# Substitutions in a minibinder against cellulose synthase

The target was cellulose synthase.

Target sequence: MSKQKLTILQVVPRGGISKRTNQPWEIHTAQCVLEQETSEGKQILVGTINLPNALKDSAPGDYLAEFALQQSMEGKLEPRIVSLVPFGRPTAKPAANANA

Starting binder sequence: SKVEETKSLVKFVVYERGNDADLVWDMLAKIMDEARKALSSEEHIRLTRETIRFLRMLLRQTSDPKFRKAVREAIALMREILREAKRRKAAQ

The predicted pose of the binder on its target:
């Protein structure tokens, strides 16, 4: 599936200190707006997504989001976020084909 | 809803931190205690049962020893929470 437009409105941290390891832990929950094209036109979905640790520092803003499937608690397949690329960043030429 | 939010958090913790049984245990204990305070007795019991079913499903699907340890300890925690929740409801 291609990337989709996701707007992060705010990121809310929650956390604690592990009793067993004495280390802090945090979960970052993004409040989001997702735009989808449907057979009935553009649809706007509002909800929350827990950010993987690699994406925990994502600022509020517009992104192109990539999703993969994961099992829900009921055993059904549901999306999870795997990448966020800031949307609308000016680029004169794509650098995607330049090997690093 | 608070039920769906809690399910999302539980799933996230287990998948993201499942190689660290102590951390999963601590995070789930806090998450479920917050859910207990925010949910009705019936909703909390149902959520706890659903969580146990989910964790058992994961145990059937993985061979990784660290993940299996974390999931087993989480099941034991959820069973204790369920037992306490049933006692509280029965005392009402």

All structures and binding changes described here came from computation, not from laboratory measurement.

## 1. Valine in place of Phe54

We began with the starting binder as the template and valine in place of Phe54, a helix 3 residue that lay against the target's Ser72 and Met73. This was predicted to impair binding severely. The design could not be placed reliably on the target, so we could only infer that valine was too small to replace the ring.

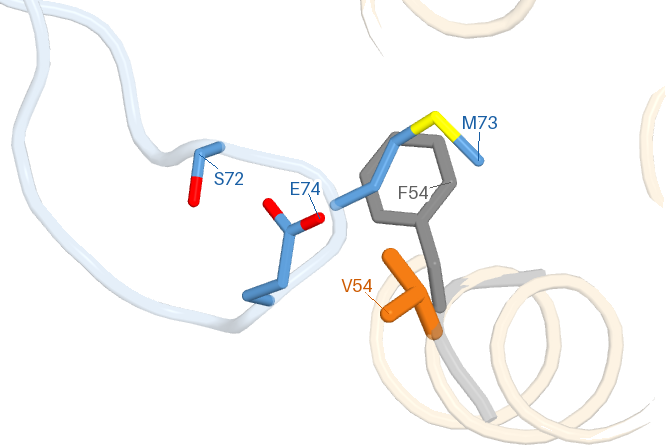
Valine in place of Phe54, with the old side chain in gray, the new one in orange, and target residues Ser72, Met73 and Glu74 in blue. Dashes in these pictures mark polar contacts in a single prediction; the text follows the consensus of the predictions, so the two can differ.

## 2. Valine in place of Glu16

On helix 1, Glu16 touched the target's Pro52 and formed a salt bridge with its Arg80. Valine here was predicted to impair binding greatly, leaving the template unchanged. No dependable complex emerged, perhaps because valine has neither the reach nor the polarity of glutamate.

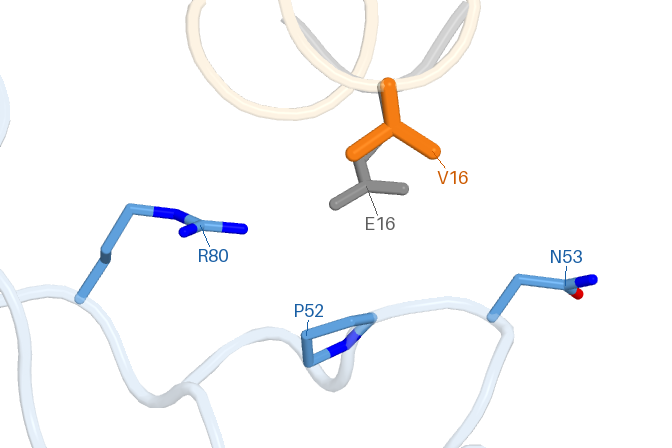
Valine in place of Glu16, overlaid on the template's pose near target Pro52, Asn53 and Arg80.

## 3. Glutamate in place of Lys11

Next came a charge reversal on helix 1, glutamate in place of Lys11, which had rested on the target's Ser72 and paired with its Glu78. The substitution was predicted to improve binding, and this design became the template.

Glu11 contacted target Ser72 and Met73 and formed a hydrogen bond to the Met73 backbone. A carboxylate can accept a bond from a backbone amide, as lysine cannot, and that apparently outweighed repulsion from target Glu74 and Glu78. Elsewhere, binder Val10 and Arg17 gained contacts, while binder Ser8 lost its bond to target Asn50.

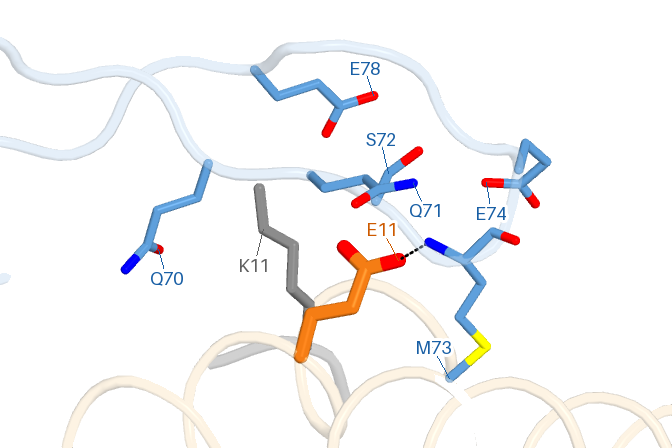
Glutamate in place of Lys11, beside target Ser72, Met73, Glu74 and Glu78.

## 4. Threonine in place of Tyr15, isoleucine in place of Phe54

Here two rings gave way to branched side chains. Tyr15, on helix 1, had touched target Gln70 and Gln71 and bonded to the Gln71 backbone, while Phe54 had covered target Ser72 and Met73. The pair was predicted to impair binding sharply and was dropped. There was no trustworthy pose to inspect, and either loss, or both, could have been responsible.

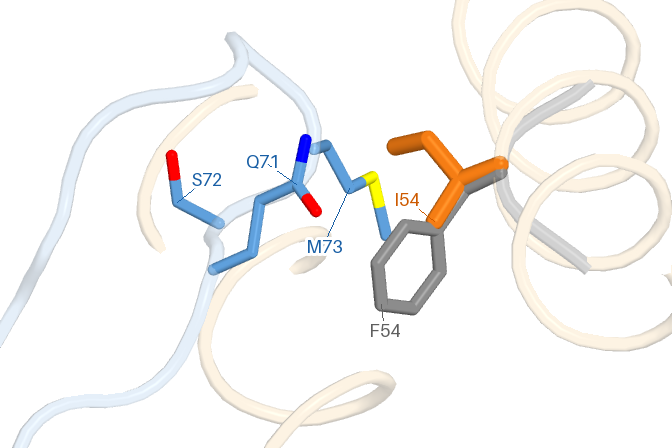
Isoleucine in place of Phe54, overlaid on the template's pose near target Gln71, Ser72 and Met73.

## 5. Lysine in place of Tyr15

What about changing only Tyr15, the partner of target Gln70 and Gln71? Lysine there was predicted to impair binding heavily, so tyrosine stayed. The binder's placement was uncertain, but a flexible, charged chain was probably a poor substitute for a flat ring with a hydrogen-bonding hydroxyl.

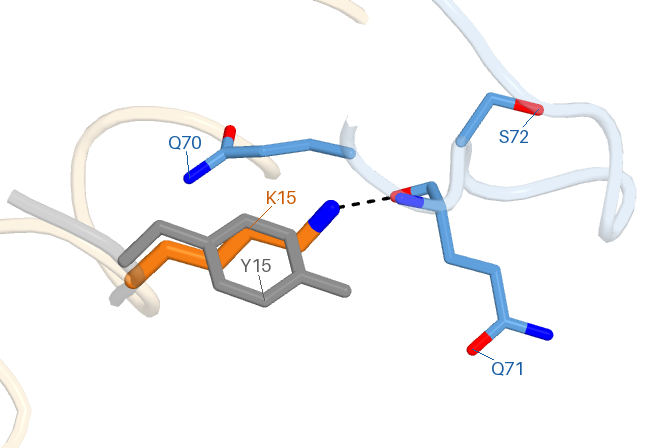
Lysine in place of Tyr15, with target Gln70, Gln71 and Ser72.

## 6. Tyrosine in place of Leu9, isoleucine in place of Glu11

Both substitutions fell on helix 1, where Leu9 met target Arg14 and Ile27, and Glu11 bonded to the target's Met73 backbone. Together they were predicted to impair binding greatly, and neither was kept. Tyr9 additionally reached target Asn50, and Ile11 target Gln70, but the backbone bond vanished, as did the salt bridge from binder Glu5 to target Arg14. Extra surface contact seemingly could not replace those polar links, though the two effects could not be separated.

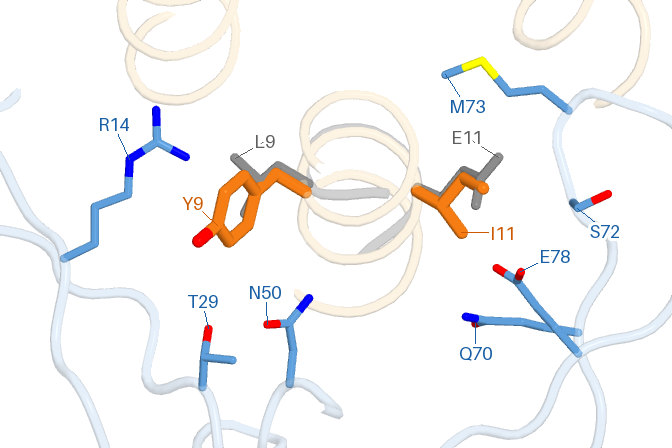
Tyrosine in place of Leu9 and isoleucine in place of Glu11, near target Arg14, Asn50, Gln70, Ser72 and Met73.

## 7. Glutamine in place of Asp22

Over on helix 2, Asp22 formed a salt bridge with the target's Arg20. Glutamine in its place was predicted to impair binding and was set aside. It only grazed target Arg20 and Thr21, and binder Asp26 also lost its hold on Arg20. The negative charge had probably helped position that target loop.

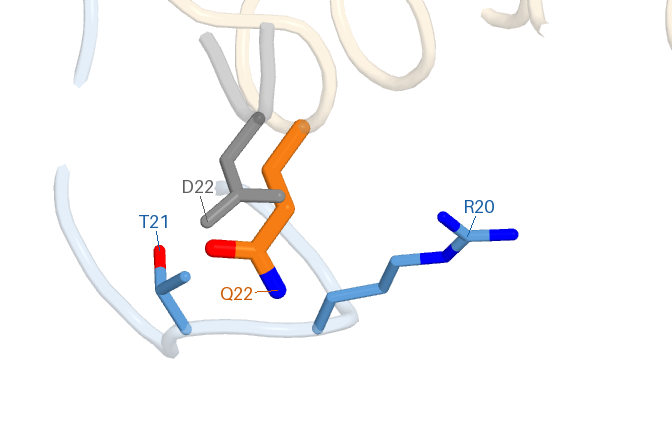
Glutamine in place of Asp22, beside target Arg20 and Thr21.

## 8. Aspartate in place of Glu11, serine in place of Ala21

This design shortened the acid facing target Ser72 and Met73 and put serine in place of Ala21, a helix 2 residue without lasting target contact. The prediction was impaired binding, so the template stood. Asp11 kept the backbone bond, and Ser21 found no steady partner. The contacts did not explain the decline.

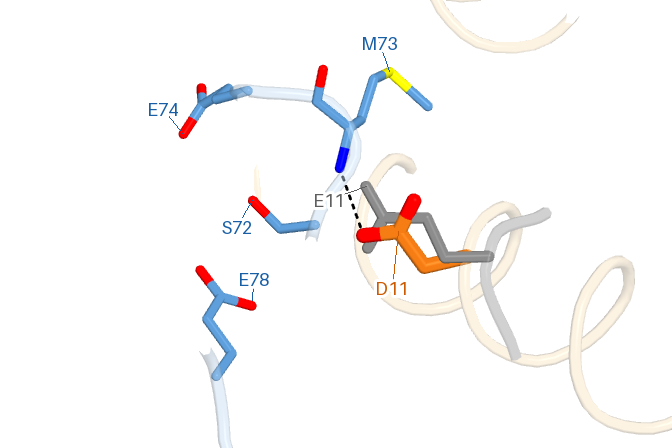
Aspartate in place of Glu11, with target Ser72, Met73, Glu74 and Glu78.

## 9. Leucine in place of Lys30

Lys30, on helix 2, leaned against the target's Trp25. Leucine at this position was predicted to impair binding and was not retained. It still touched the ring, although binder Leu9 lost contact with target Arg14. The cause was unclear, but the site may have preferred a side chain with a polar tip.

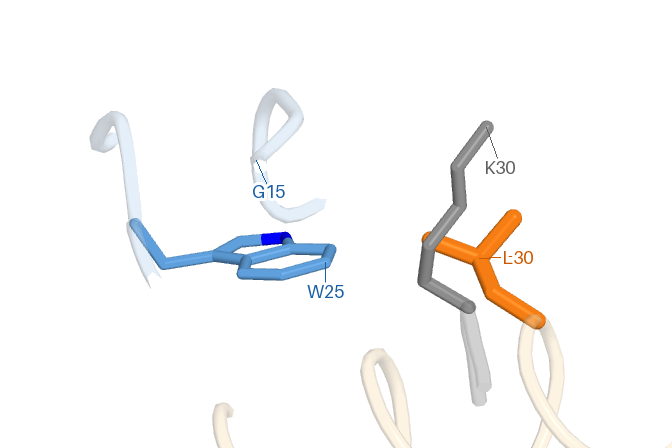
Leucine in place of Lys30, near target Gly15 and Trp25.

## 10. Tryptophan in place of Leu9

Back on helix 1, we had tryptophan in place of Leu9, the neighbor of target Arg14 and Ile27. Binding was predicted to be impaired, and leucine remained. Trp9 kept both partners. Binder Ser8 regained its bond to target Asn50, while binder Arg17 lost one to target Glu26, suggesting that the bulky ring disturbed how the helix sat.

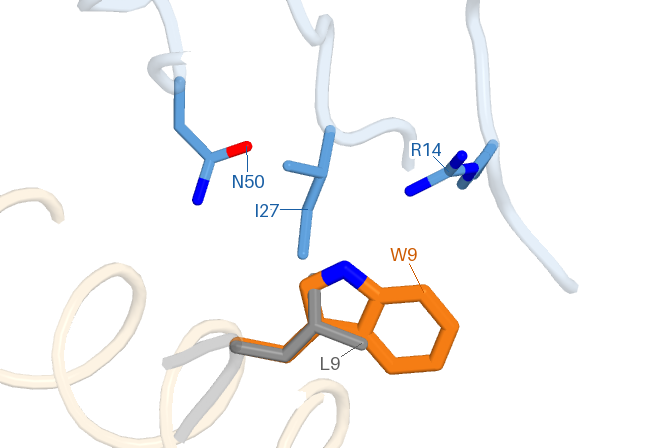
Tryptophan in place of Leu9, among target Arg14, Ile27 and Asn50.

## 11. Tyrosine in place of Arg17

Further along helix 1, Arg17 made hydrogen bonds to the target's Glu26 backbone and Asn53. Tyrosine here was predicted to improve binding, giving us a new template. Tyr17 made neither bond and simply lay against Asn53. A rigid ring may have covered that loop at less cost than ordering a flexible arginine, though the contacts alone did not account for the gain.

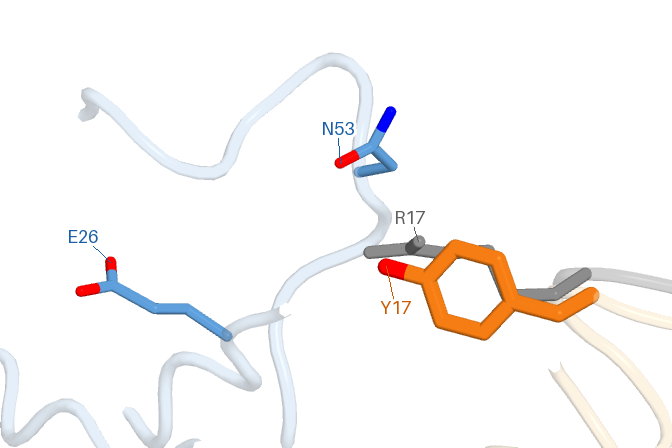
Tyrosine in place of Arg17, with target Glu26 and Asn53.

## 12. Leucine in place of Trp25

The binder's own Trp25, on helix 2, rested against target Arg20. With leucine there, predicted binding was essentially unchanged, and we stayed with the template. Leu25 only brushed Arg20, and binder Glu73 lost its salt bridge to that residue, so neither the ring nor that bridge appeared essential.

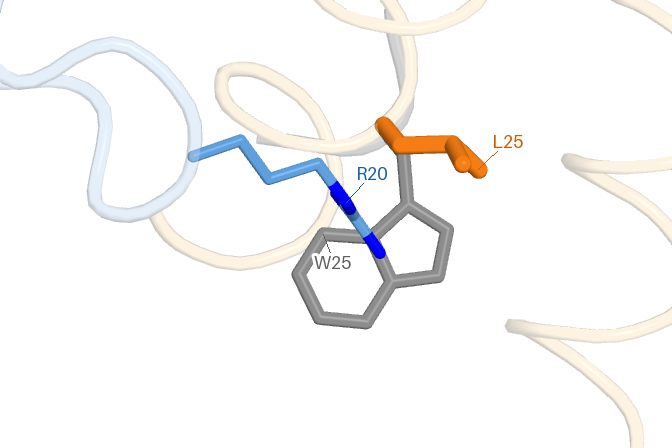
Leucine in place of binder Trp25, next to target Arg20.

## 13. Arginine in place of Glu11

Glu11 bonded to the target's Met73 backbone while sitting near its acidic Glu74 and Glu78. How would arginine fare? It was predicted to impair binding severely, so glutamate stayed. Arg11 formed a salt bridge with Glu78 but lacked the backbone bond, which again seemed to matter more than pairing opposite charges.

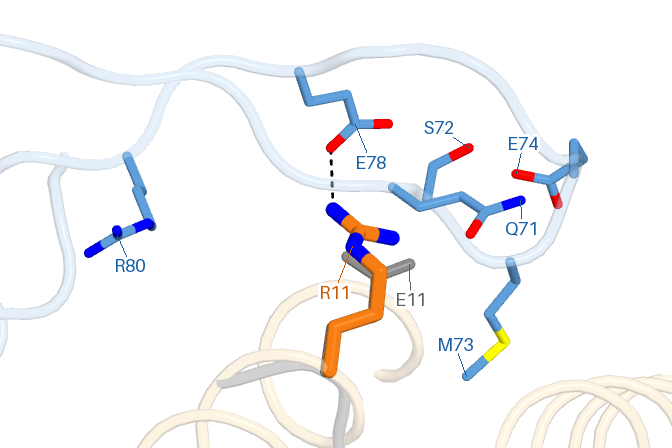
Arginine in place of Glu11, near target Ser72, Met73, Glu74 and Glu78.

## 14. Lysine in place of Glu11, phenylalanine in place of Tyr17

This design put lysine in place of Glu11, beside target Met73, and removed the hydroxyl from Tyr17, beside target Asn53. A large impairment of binding was predicted, and the template held. Phe17 still touched Asn53, whereas Lys11 traded its contacts with target Ser72 and Met73 for a salt bridge to target Glu78. Given design 3, lysine was the likelier cause, but phenylalanine was never tested alone.

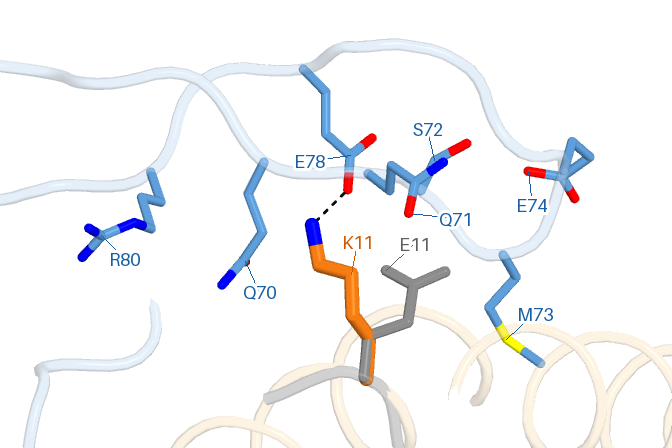
Lysine in place of Glu11, shown with target Ser72, Met73, Glu74 and Glu78.

## 15. Leucine in place of Trp25, aspartate in place of Lys30

Two helix 2 residues changed together: binder Trp25, which touched target Arg20, and binder Lys30, which touched target Trp25. The combination was predicted to improve binding, and both substitutions entered the template.

Asp30 stayed against the target's tryptophan and added a hydrogen bond, presumably to the ring NH. Leu25 contacted target Arg20, which gained a salt bridge to binder Asp26 and lost its close contact with binder Asp22. Since Leu25 alone had been neutral, Asp30 probably supplied the gain, although the two may have cooperated.

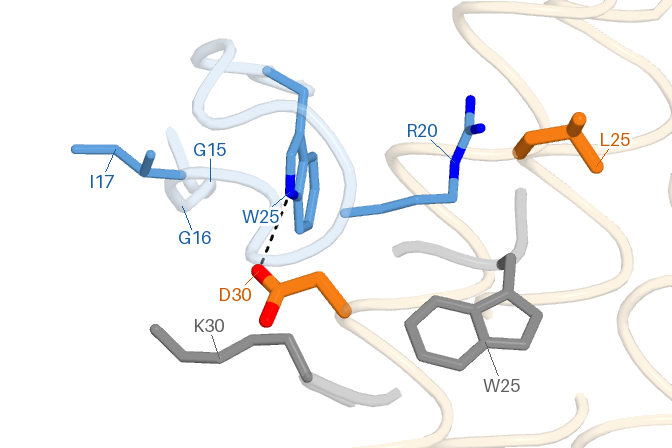
Leucine in place of binder Trp25 and aspartate in place of Lys30, near target Arg20 and Trp25.

## 16. Tryptophan in place of Glu4, isoleucine in place of Leu9

On helix 1, Glu4 sat near the similarly charged target Glu74, and Leu9 now touched only target Ile27. Replacing them was predicted to leave binding about the same, and neither substitution was carried forward. Trp4 found no stable partner, while Ile9 reached target Arg14 and Ile27. Both changes seemed tolerated, unless their effects cancelled.

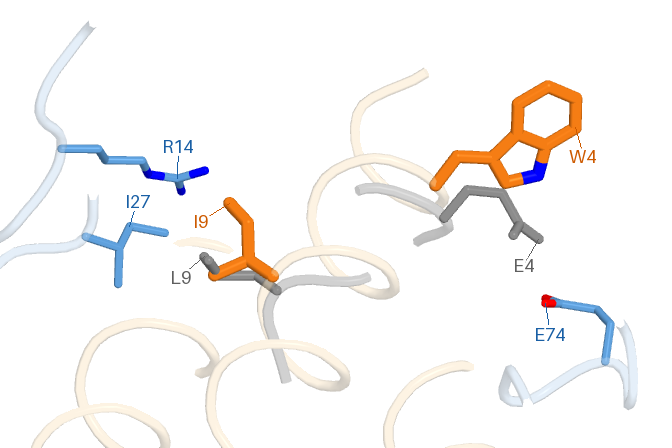
Tryptophan in place of Glu4 and isoleucine in place of Leu9, with target Arg14, Ile27 and Glu74.

## 17. Leucine in place of Tyr17

Tyr17 lay against the target's Asn53. Putting leucine there was predicted to impair binding greatly, so tyrosine remained. Leu17 made no lasting contact, although binder Phe12 regained its contact with target Pro52. Leucine probably lacked the reach that let both arginine and tyrosine meet Asn53.

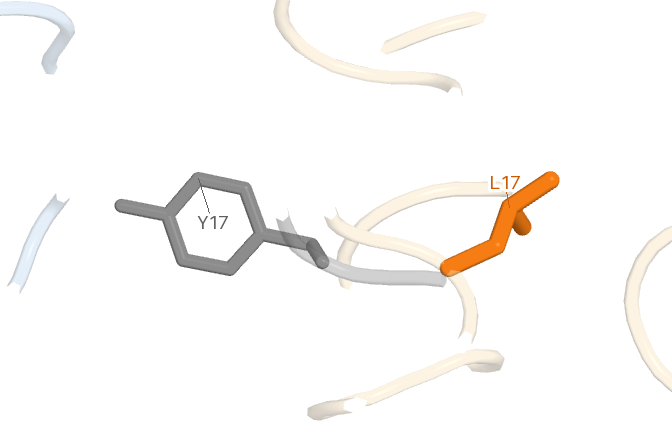
Leucine in place of Tyr17, with the template overlaid on the new pose and no target residue close enough to show.

## What the predictions favored

The best was design 15, carrying Glu11, Tyr17, Leu25 and Asp30, and it was predicted to bind far better than the start.

Its sequence: SKVEETKSLVEFVVYEYGNDADLVLDMLADIMDEARKALSSEEHIRLTRETIRFLRMLLRQTSDPKFRKAVREAIALMREILREAKRRKAAQ

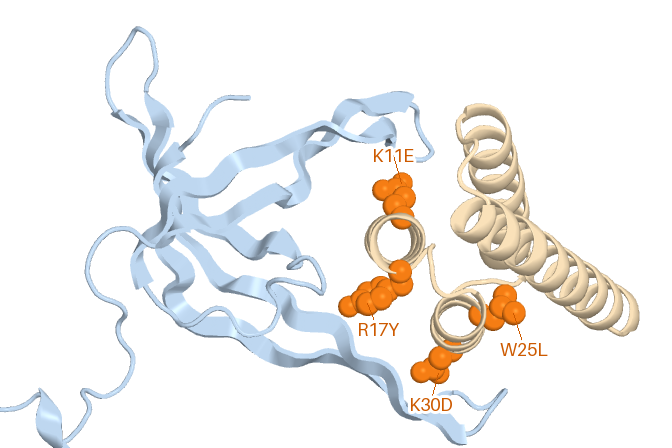
The whole final complex, with the target pale blue, the binder pale orange, and side chains that differ from the start as orange spheres.

So what did this target want? Along its stretch from Gln70 to Met73, the predictions favored the binder's aromatic Tyr15 and Phe54, plus a glutamate at position 11 to bond with the backbone. At the target's Pro52 and Asn53, they favored binder Glu16 and the long ring of Tyr17. On helix 2, they favored acids near target Arg20 and, probably, a hydrogen-bond acceptor at position 30 facing target Trp25. Binder position 25 accepted leucine or tryptophan, and position 9 suited a medium-sized aliphatic side chain.

The predictions argued against a positive charge at binder position 11, however inviting the nearby acids looked. They also disfavored bulky rings at 9, glutamine at 22, leucine at 30, and smaller or nonaromatic replacements for the rings at 15, 17 and 54.